# Editing a nanobody against an RNase A-like domain

The target was an RNase A-like domain-containing protein from *Pandoraea pulmonicola*, possibly a single domain of the full protein: MSEEDLANRLATSNVSSASTFADRATAETAVSAAVNSNKPAIQSYLSGKSSGYLAIEYTSPTPVGTSLNRGATSATSVNNVRVVITKDPTMSTSYRIVTGYPYQ

The starting binder was a nanobody (VHH) of 118 residues: QVQLVESGGGLVQAGGSLRLSCAASGSTSSIDIMGWYRQAPGKERELVAAIIFDTDNTYYADSVKGRFTISRDNAKNTVYLQMNSLKPEDTAVYYCAAALRNSTSEYWGQGTQVTVSS

Folding the sequences together gives this model.
Amino acid sequence: MSEEDLANRLATSNVSSASTFADRATAETAVSAAVNSNKPAIQSYLSGKSSGYLAIEYTSPTPVGTSLNRGATSATSVNNVRVVITKDPTMSTSYRIVTGYPYQ
Amino acid sequence: QVQLVESGGGLVQAGGSLRLSCAASGSTSSIDIMGWYRQAPGKERELVAAIIFDTDNTYYADSVKGRFTISRDNAKNTVYLQMNSLKPEDTAVYYCAAALRNSTSEYWGQGTQVTVSS
Repeated sequence: MSEEDLANRLATSNVSSASTFADRATAETAVSAAVNSNKPAIQSYLSGKSSGYLAIEYTSPTPVGTSLNRGATSATSVNNVRVVITKDPTMSTSYRIVTGYPYQ
Repeated sequence: QVQLVESGGGLVQAGGSLRLSCAASGSTSSIDIMGWYRQAPGKERELVAAIIFDTDNTYYADSVKGRFTISRDNAKNTVYLQMNSLKPEDTAVYYCAAALRNSTSEYWGQGTQVTVSS
């Protein structure tokens, strides 16, 4: 996804940033690392009372994608990954990944 | 500090359609994700559809793919759930939910009943 595509997302929404992973392999690695780095938080979420989403975060030692913040003139390379999960008792893990994206 | 107001639920015959709306107000600039959960009697609340504000990506539960469409008003913090080809198993209370970036707080609407009769 290009910087122009990120700018178009900002122009058509009210969010603070638009972002994209460098490629699919990078996305898969980053999402896996986020899950593996947050296993205690995921276990606490699964055993707790929440009925909604859990967002978990991971900072990669290398860049994972780009982000264009609202008000910025150009996209930046970013190392942070956010993954959103929800409870799903039909999965062997008891949760399902809703999405993952890089952020600044 | 976010309030969610749902509308559009009701009674419809199988094969019919409904459109749910959820308007967010208050401290909305940090909203990261909005979506719809549903809870049928005797079942756990499940995520039906969600839209991620940063990426425009959507999520759908397998049971509703191809029948339901989530969308948002580009200029507002309002999401819609177009529900087509409704089935009796879609009968549930539908809840709008929002999560903010960098917050552990959950925000929920009061729920709107959708009843699909055969």

Numbering is sequential along each chain rather than by an antibody scheme, and residues belong to the binder unless marked as the target's. The site lay on the target's strands and neighbouring loops. Target Y53 was surrounded by I33, G35, Y37, L47, A97 and A99. Nearby, D32, I52 and T55 met target Y101, Y59 lay against target R96 and V98, and E106 and W108 covered the target's S50–G52 stretch.

All structures and binding outcomes here were computed, not measured. Each trial edited the best design so far, called the template, and was compared with it.

## 1. A99L/R101Y/N102M

The CDR3 edits A99L/R101Y/N102M underperformed the template in silico. A99 had packed against target Y53, R101 had sat near the like charge of target R82, and N102 had grazed target E57. Removing a repulsion might have helped, but the variant could not be placed reliably, leaving the loss unexplained.

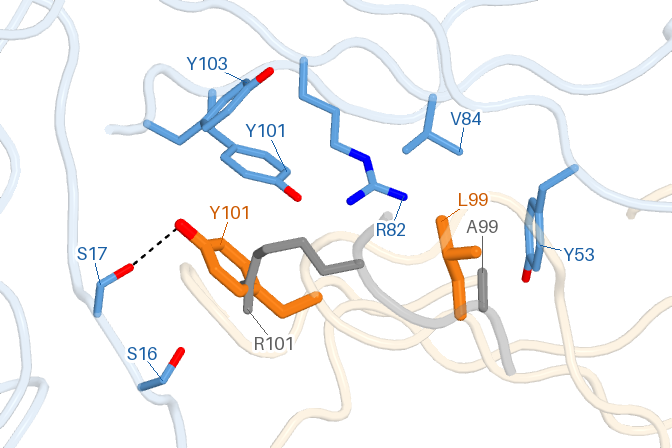
R101Y and A99L near target Y53, R82 and V84, with old side chains in gray, new ones in orange and target residues in blue. Throughout, dashed lines are the polar contacts of just the one model drawn; the description keeps to bonds found in a majority of the models.

## 2. D32G/T55L/N102G

With D32G/T55L/N102G, the modelled interaction became weaker. D32 in CDR1 had hydrogen-bonded to target Y101, and T55 in CDR2 had packed on it. Glycine cannot supply that side-chain bond and makes loops more flexible, either of which may have mattered, although the pose was too uncertain to tell.

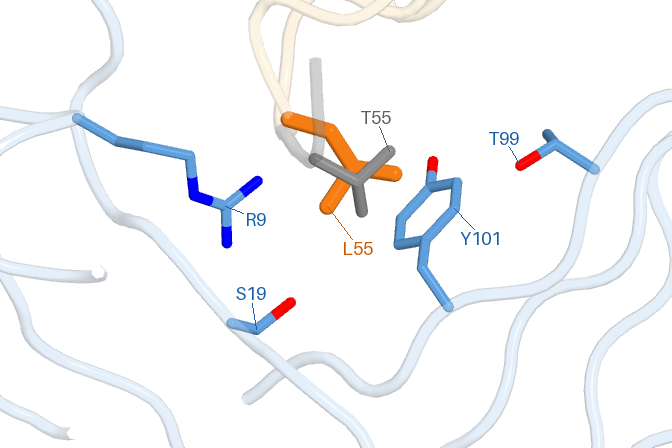
T55L beside target T99 and Y101.

## 3. Y59K/A97P/E106F

Y59K/A97P/E106F underperformed by a wide margin in silico. The edits disturbed three contacts: Y59 with target R96 and V98, A97 with target Y53, and E106 with target S50. Lysine could repel the arginine, and proline removes a backbone hydrogen-bond donor, but no dependable pose emerged to test either idea.

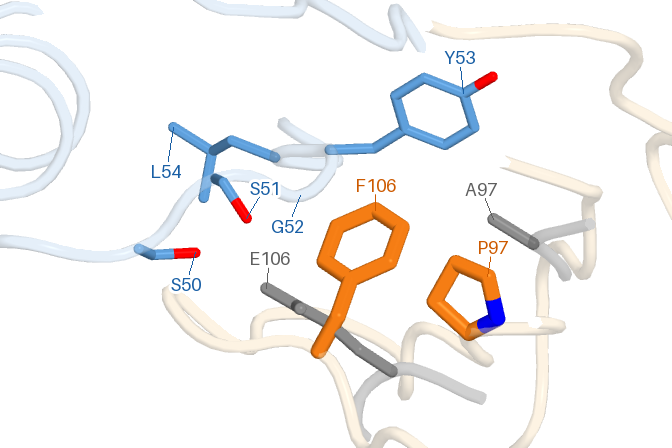
E106F and A97P around target S50, G52 and Y53.

## 4. I52L/D54E/E106G

I52L/D54E/E106G made the modelled interaction much weaker. In CDR2, I52 had packed on target T99 and Y101, while D54 had only brushed target V15 and S17. Glycine removed the side chain that bonded to target S50. With the binding geometry unresolved, no single edit could be blamed.

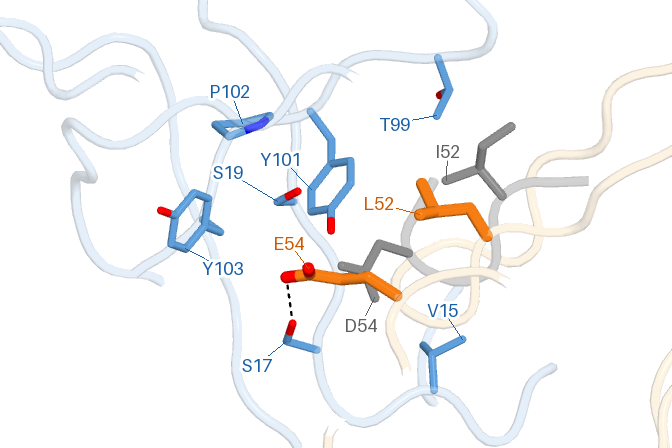
D54E and I52L near target S17, T99 and Y101.

## 5. I33P

I33P, in CDR1, outperformed the template in silico and replaced it. Proline kept isoleucine's packing on target Y53 and also reached target V84. Elsewhere, A50 settled against target Y53 and D54 gained a hydrogen bond to target Y101. The compact, nonpolar ring probably suited this hydrophobic patch and may have stiffened the loop.

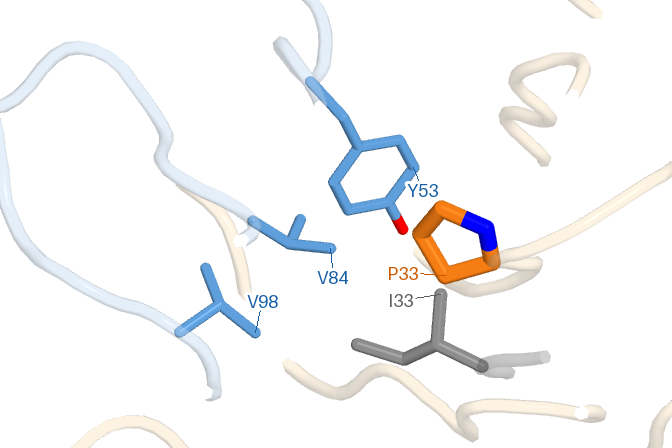
I33P against target Y53, V84 and V98.

## 6. A99L/T104R

The CDR3 pair A99L/T104R strengthened the modelled interaction and joined I33P in the template. Leucine extended alanine's contact with target Y53 to target A55, and A97 also packed on the tyrosine. R104 lightly touched target A55 and the acidic E57, where threonine had made no lasting contact. Fuller packing and complementary charge were both plausible contributors.

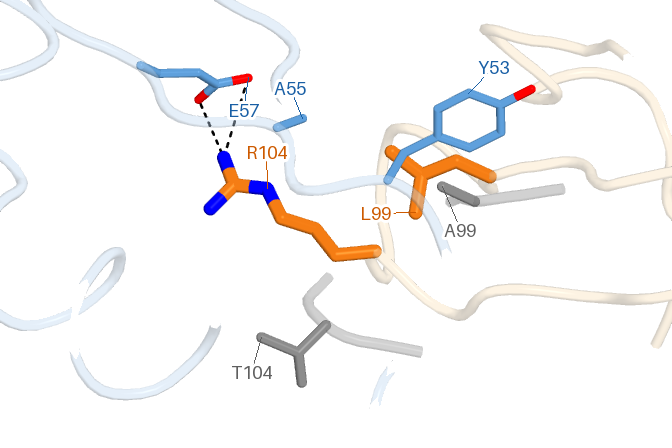
A99L and T104R beside target Y53, A55 and E57.

## 7. F53P/D54Y/A98S

F53P/D54Y/A98S greatly underperformed in silico. D54 had formed a salt bridge with target R82 and both bonded to and packed on target Y101. Tyrosine instead engaged target R9 and V15–S17, while I52 and T55 also left target Y101. Positions 53 and 98 remained marginal contacts, so losing the carboxylate and the hold on target Y101 was a likely cost.

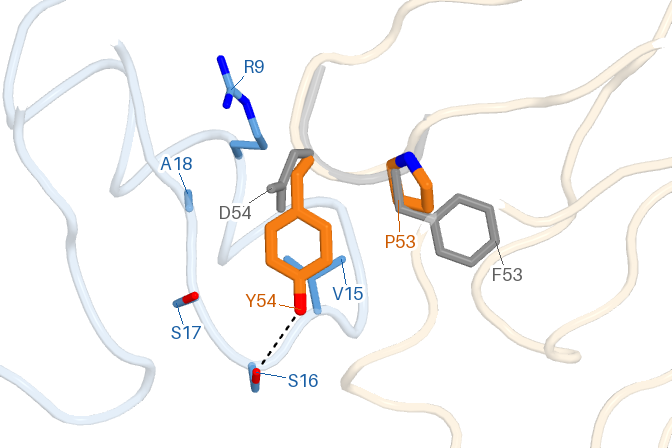
D54Y and F53P near target R9 and V15–A18, with the old binder laid onto the new pose.

## 8. E106N

The modelled interaction weakened with E106N alone. This CDR3 glutamate had hydrogen-bonded to target S50 and the backbone of target G52. The shorter, neutral asparagine packed on target G52 and Y53 and bonded to the latter's backbone. G35 lost its own bond to target Y53, and D54 its salt bridge, which apparently outweighed the gains in this setting.

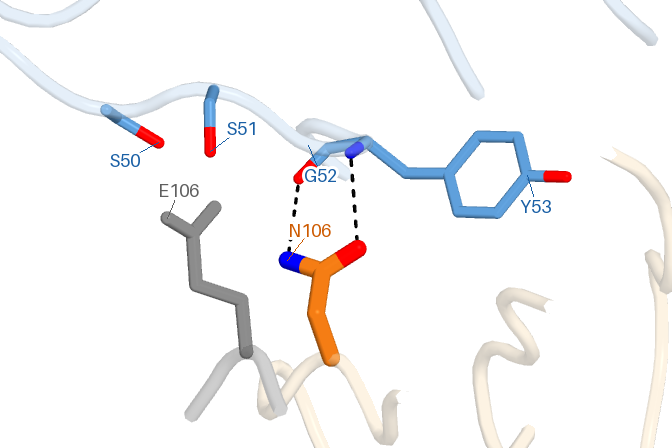
E106N along target S50–Y53.

## 9. F53L

F53L, in CDR2, left the modelled interaction far weaker. Both side chains merely grazed target V15, so direct contact did not explain the result. However, D54 lost its hold on target Y101 and A97 its packing on target Y53, suggesting that phenylalanine helped position this template's loops.

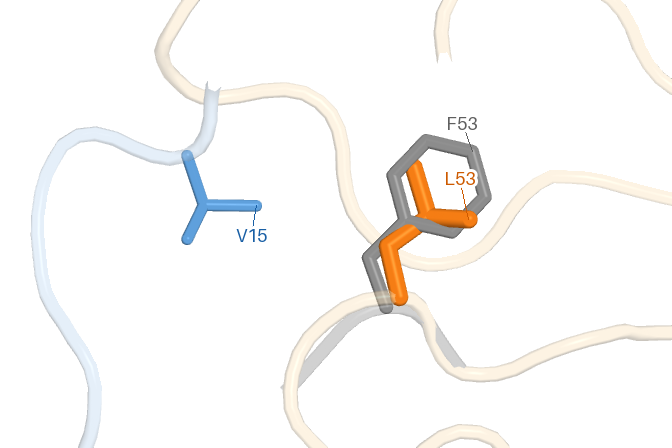
F53L near target V15, with the old binder superimposed on the new pose.

## 10. Y59F/L99I/E106M

In silico, Y59F/L99I/E106M underperformed heavily. Y59 had packed on target R96 and V98, L99 on target Y53 and A55, and E106 had bonded to the target's loop. Methionine is a poor hydrogen-bond partner and isoleucine branches nearer the backbone than leucine, but without a trustworthy pose these remained only possible causes.

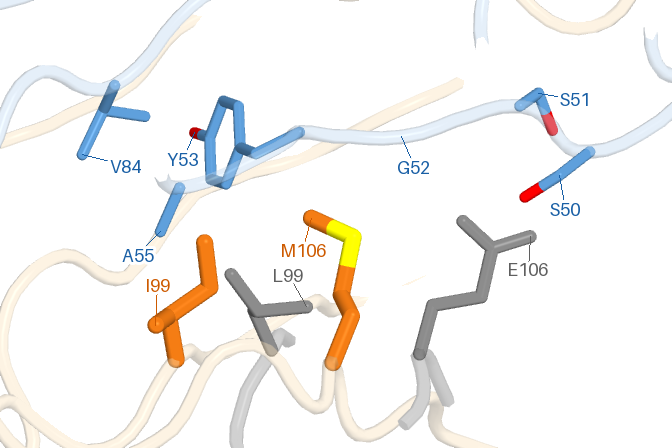
E106M and L99I near target S50–Y53, A55 and V84.

## 11. D56Y/Y59M/L99M

D56Y/Y59M/L99M gave a much weaker modelled interaction. Y56 bonded to the backbone of target T12, where aspartate had brushed target S13. Both methionines kept their predecessors' partners, and M99 added target V84. Yet G35 and Y37 lost hydrogen bonds to target Y53 and G52, respectively, so peripheral gains may have come at the expense of the central fit.

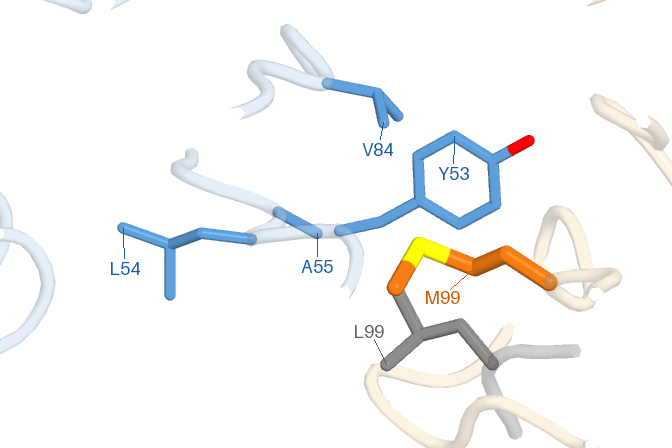
L99M beside target Y53, A55 and V84.

## 12. N102R/S103T

N102R/S103T performed about as well as the template in silico and was not carried forward. Neither CDR3 position touched the target consistently before or after, which probably explains why even an added charge mattered little.

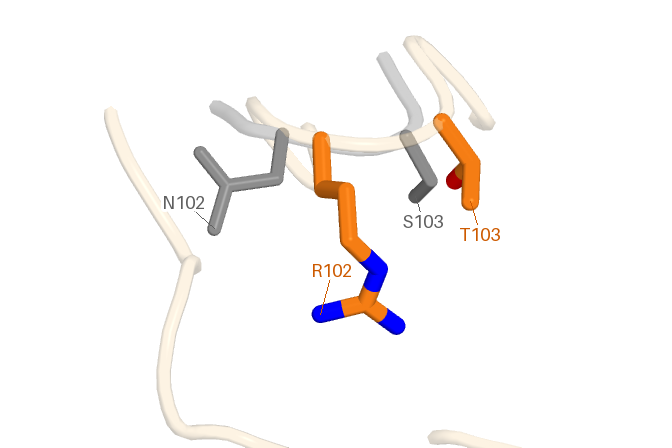
N102R and S103T, with no target residue close enough to be drawn.

## 13. M34Y/A98L/L99Y

The modelled interaction became much weaker with M34Y/A98L/L99Y. Positions 34 and 98 still scarcely met target Y53, while Y99 kept leucine's contact with target A55 but lost that with target Y53. D54 also released target R82 and Y101. Three larger side chains may together have crowded the loops out of position.

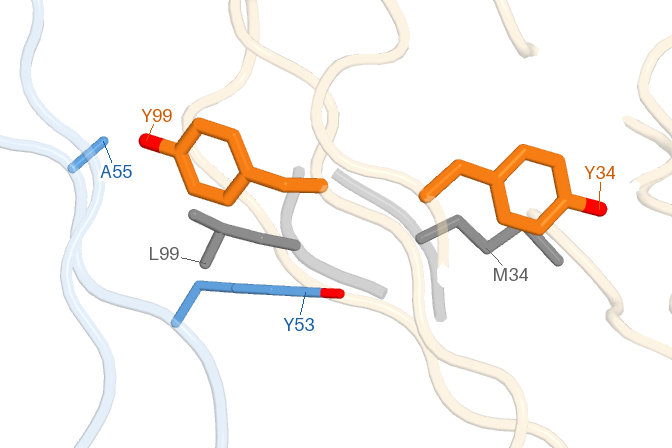
L99Y and M34Y near target Y53 and A55.

## 14. G35I/Y59L/L99P

G35I/Y59L/L99P markedly underperformed in silico. Isoleucine packed on target Y53 in place of glycine's backbone hydrogen bond, L59 lost target R96, and P99 lost target A55. The pose shifted, and P33 and L47 came off target Y53. Bulk at position 35 may have taken space that the tyrosine needed.

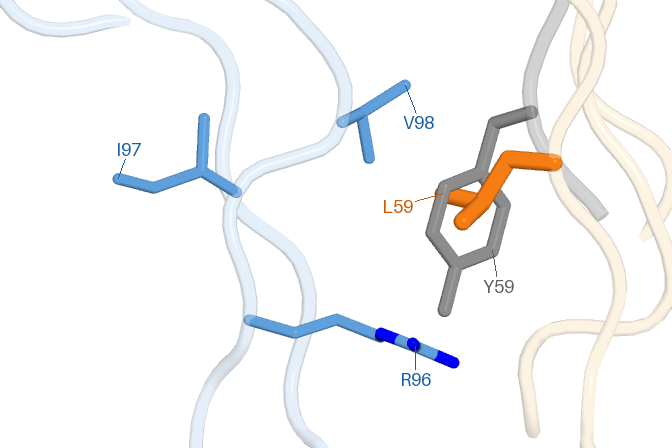
Y59L beside target R96, I97 and V98.

## 15. I52L

I52L alone weakened the modelled interaction considerably. Leucine packed on target T99 and Y101, as isoleucine had, but D54 lost target Y101 and A97 lost target Y53. These losses echoed F53L and suggested that CDR2's arrangement was sensitive to side-chain shape, even at equal size and hydrophobicity.

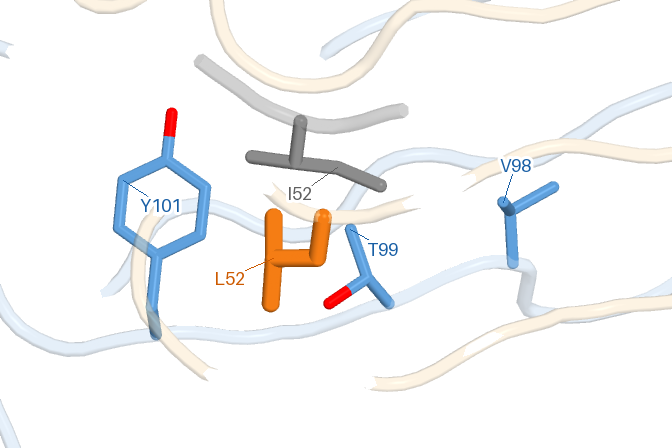
I52L against target V98, T99 and Y101.

## 16. I52D/F53L/E106N

I52D/F53L/E106N outperformed the template in silico, and all three edits were carried forward. D52 exchanged hydrophobic packing for a hydrogen bond to target T99, L53 remained a glancing contact, and N106 again engaged target G52 and Y53. The pose shifted: S29 paired with the backbone of target S16, P33 reached target T99, and D54 left target R82 and Y101 for a salt bridge with target R9.

F53L and E106N had each underperformed alone. Aspartate may have enabled an arrangement that accommodated them, although it was never tested separately.

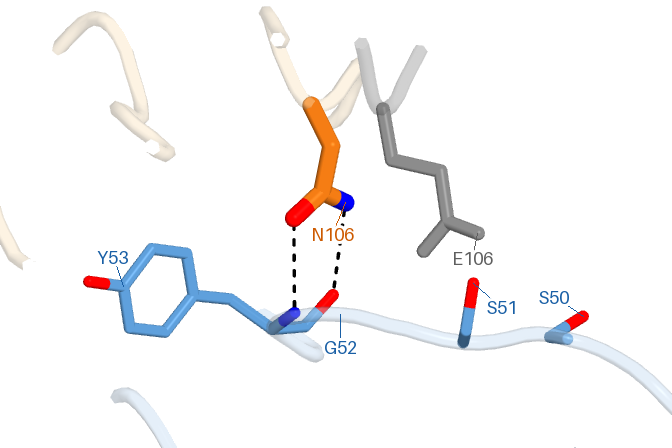
E106N next to target S50, S51, G52 and Y53.

## 17. D54M/Y59R

With the CDR2 pair D54M/Y59R, the modelled interaction grew weaker. Methionine packed on target A18 and Y101 but gave up aspartate's salt bridge to target R9 and its bond to the backbone of target S19. R59 kept tyrosine's packing on target R96 and bonded to the backbone of target I97, but brought two positive charges together. Both electrostatic changes plausibly contributed.

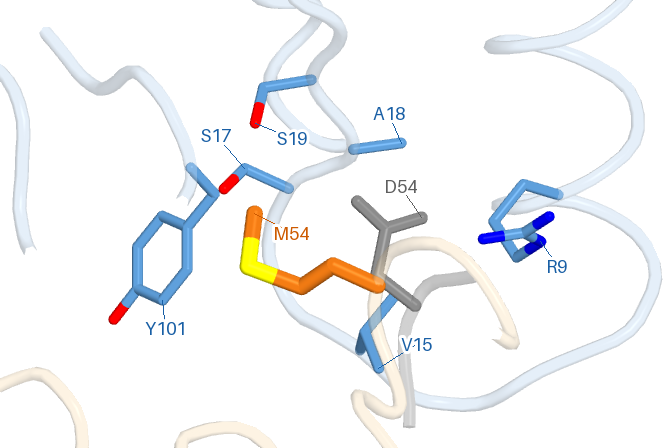
D54M near target R9, A18, S19 and Y101.

## 18. M34L/D56G/Y59F

M34L/D56G/Y59F strengthened the modelled interaction and became the template. F59 packed on target V98 as well as R96, tyrosine's partner in the preceding template. Position 34 still only grazed target Y53, and position 56 stayed out of steady contact. Y60 and A97 gained backbone hydrogen bonds to target R96 and Y53, respectively, although K65 approached the arginine's like charge. Closer seating was a plausible explanation, but no edit was isolated.

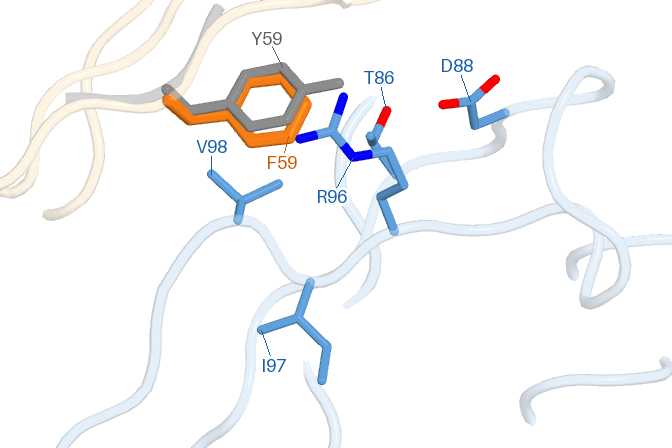
Y59F beside target T86, R96 and V98.

## The final design and the target's preferences

The best design overall carried I33P/M34L/I52D/F53L/D56G/Y59F/A99L/T104R/E106N and far outperformed the start in silico, with a confidently predicted interface.

Its sequence was: QVQLVESGGGLVQAGGSLRLSCAASGSTSSIDPLGWYRQAPGKERELVAAIDLDTGNTFYADSVKGRFTISRDNAKNTVYLQMNSLKPEDTAVYYCAALLRNSRSNYWGQGTQVTVSS

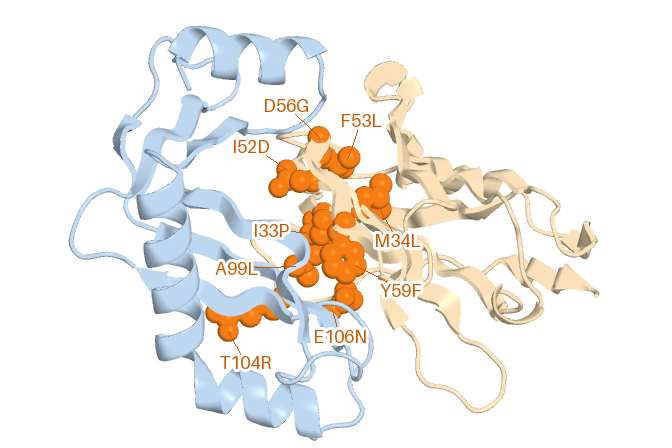
The final complex, with the target in pale blue, the binder in pale orange and side chains that differ from the start as orange spheres.

The predictions favored a close enclosure of target Y53: compact proline at 33, leucine at 99, small residues at 35 and 97, and the framework's Y37 and L47. N106 and W108 covered the adjoining loop. An uncharged aromatic at 59 suited target R96 and V98.

Around this core, the favored design matched polar groups: D52 with target T99, D54 with target R9, D62 with target R96, and R104 with target E57. S29 paired with target S16, and the CDR3 backbone bonded to target R82.

The predictions disfavored designs that replaced D54, put a positive charge at 59, or added bulk at 35 and 98, although these changes always accompanied other edits. Conservative substitutions in CDR2 were not necessarily safe, and the preferences at 52, 53 and 106 are best treated as a set, since the favored residues succeeded together in a shifted pose.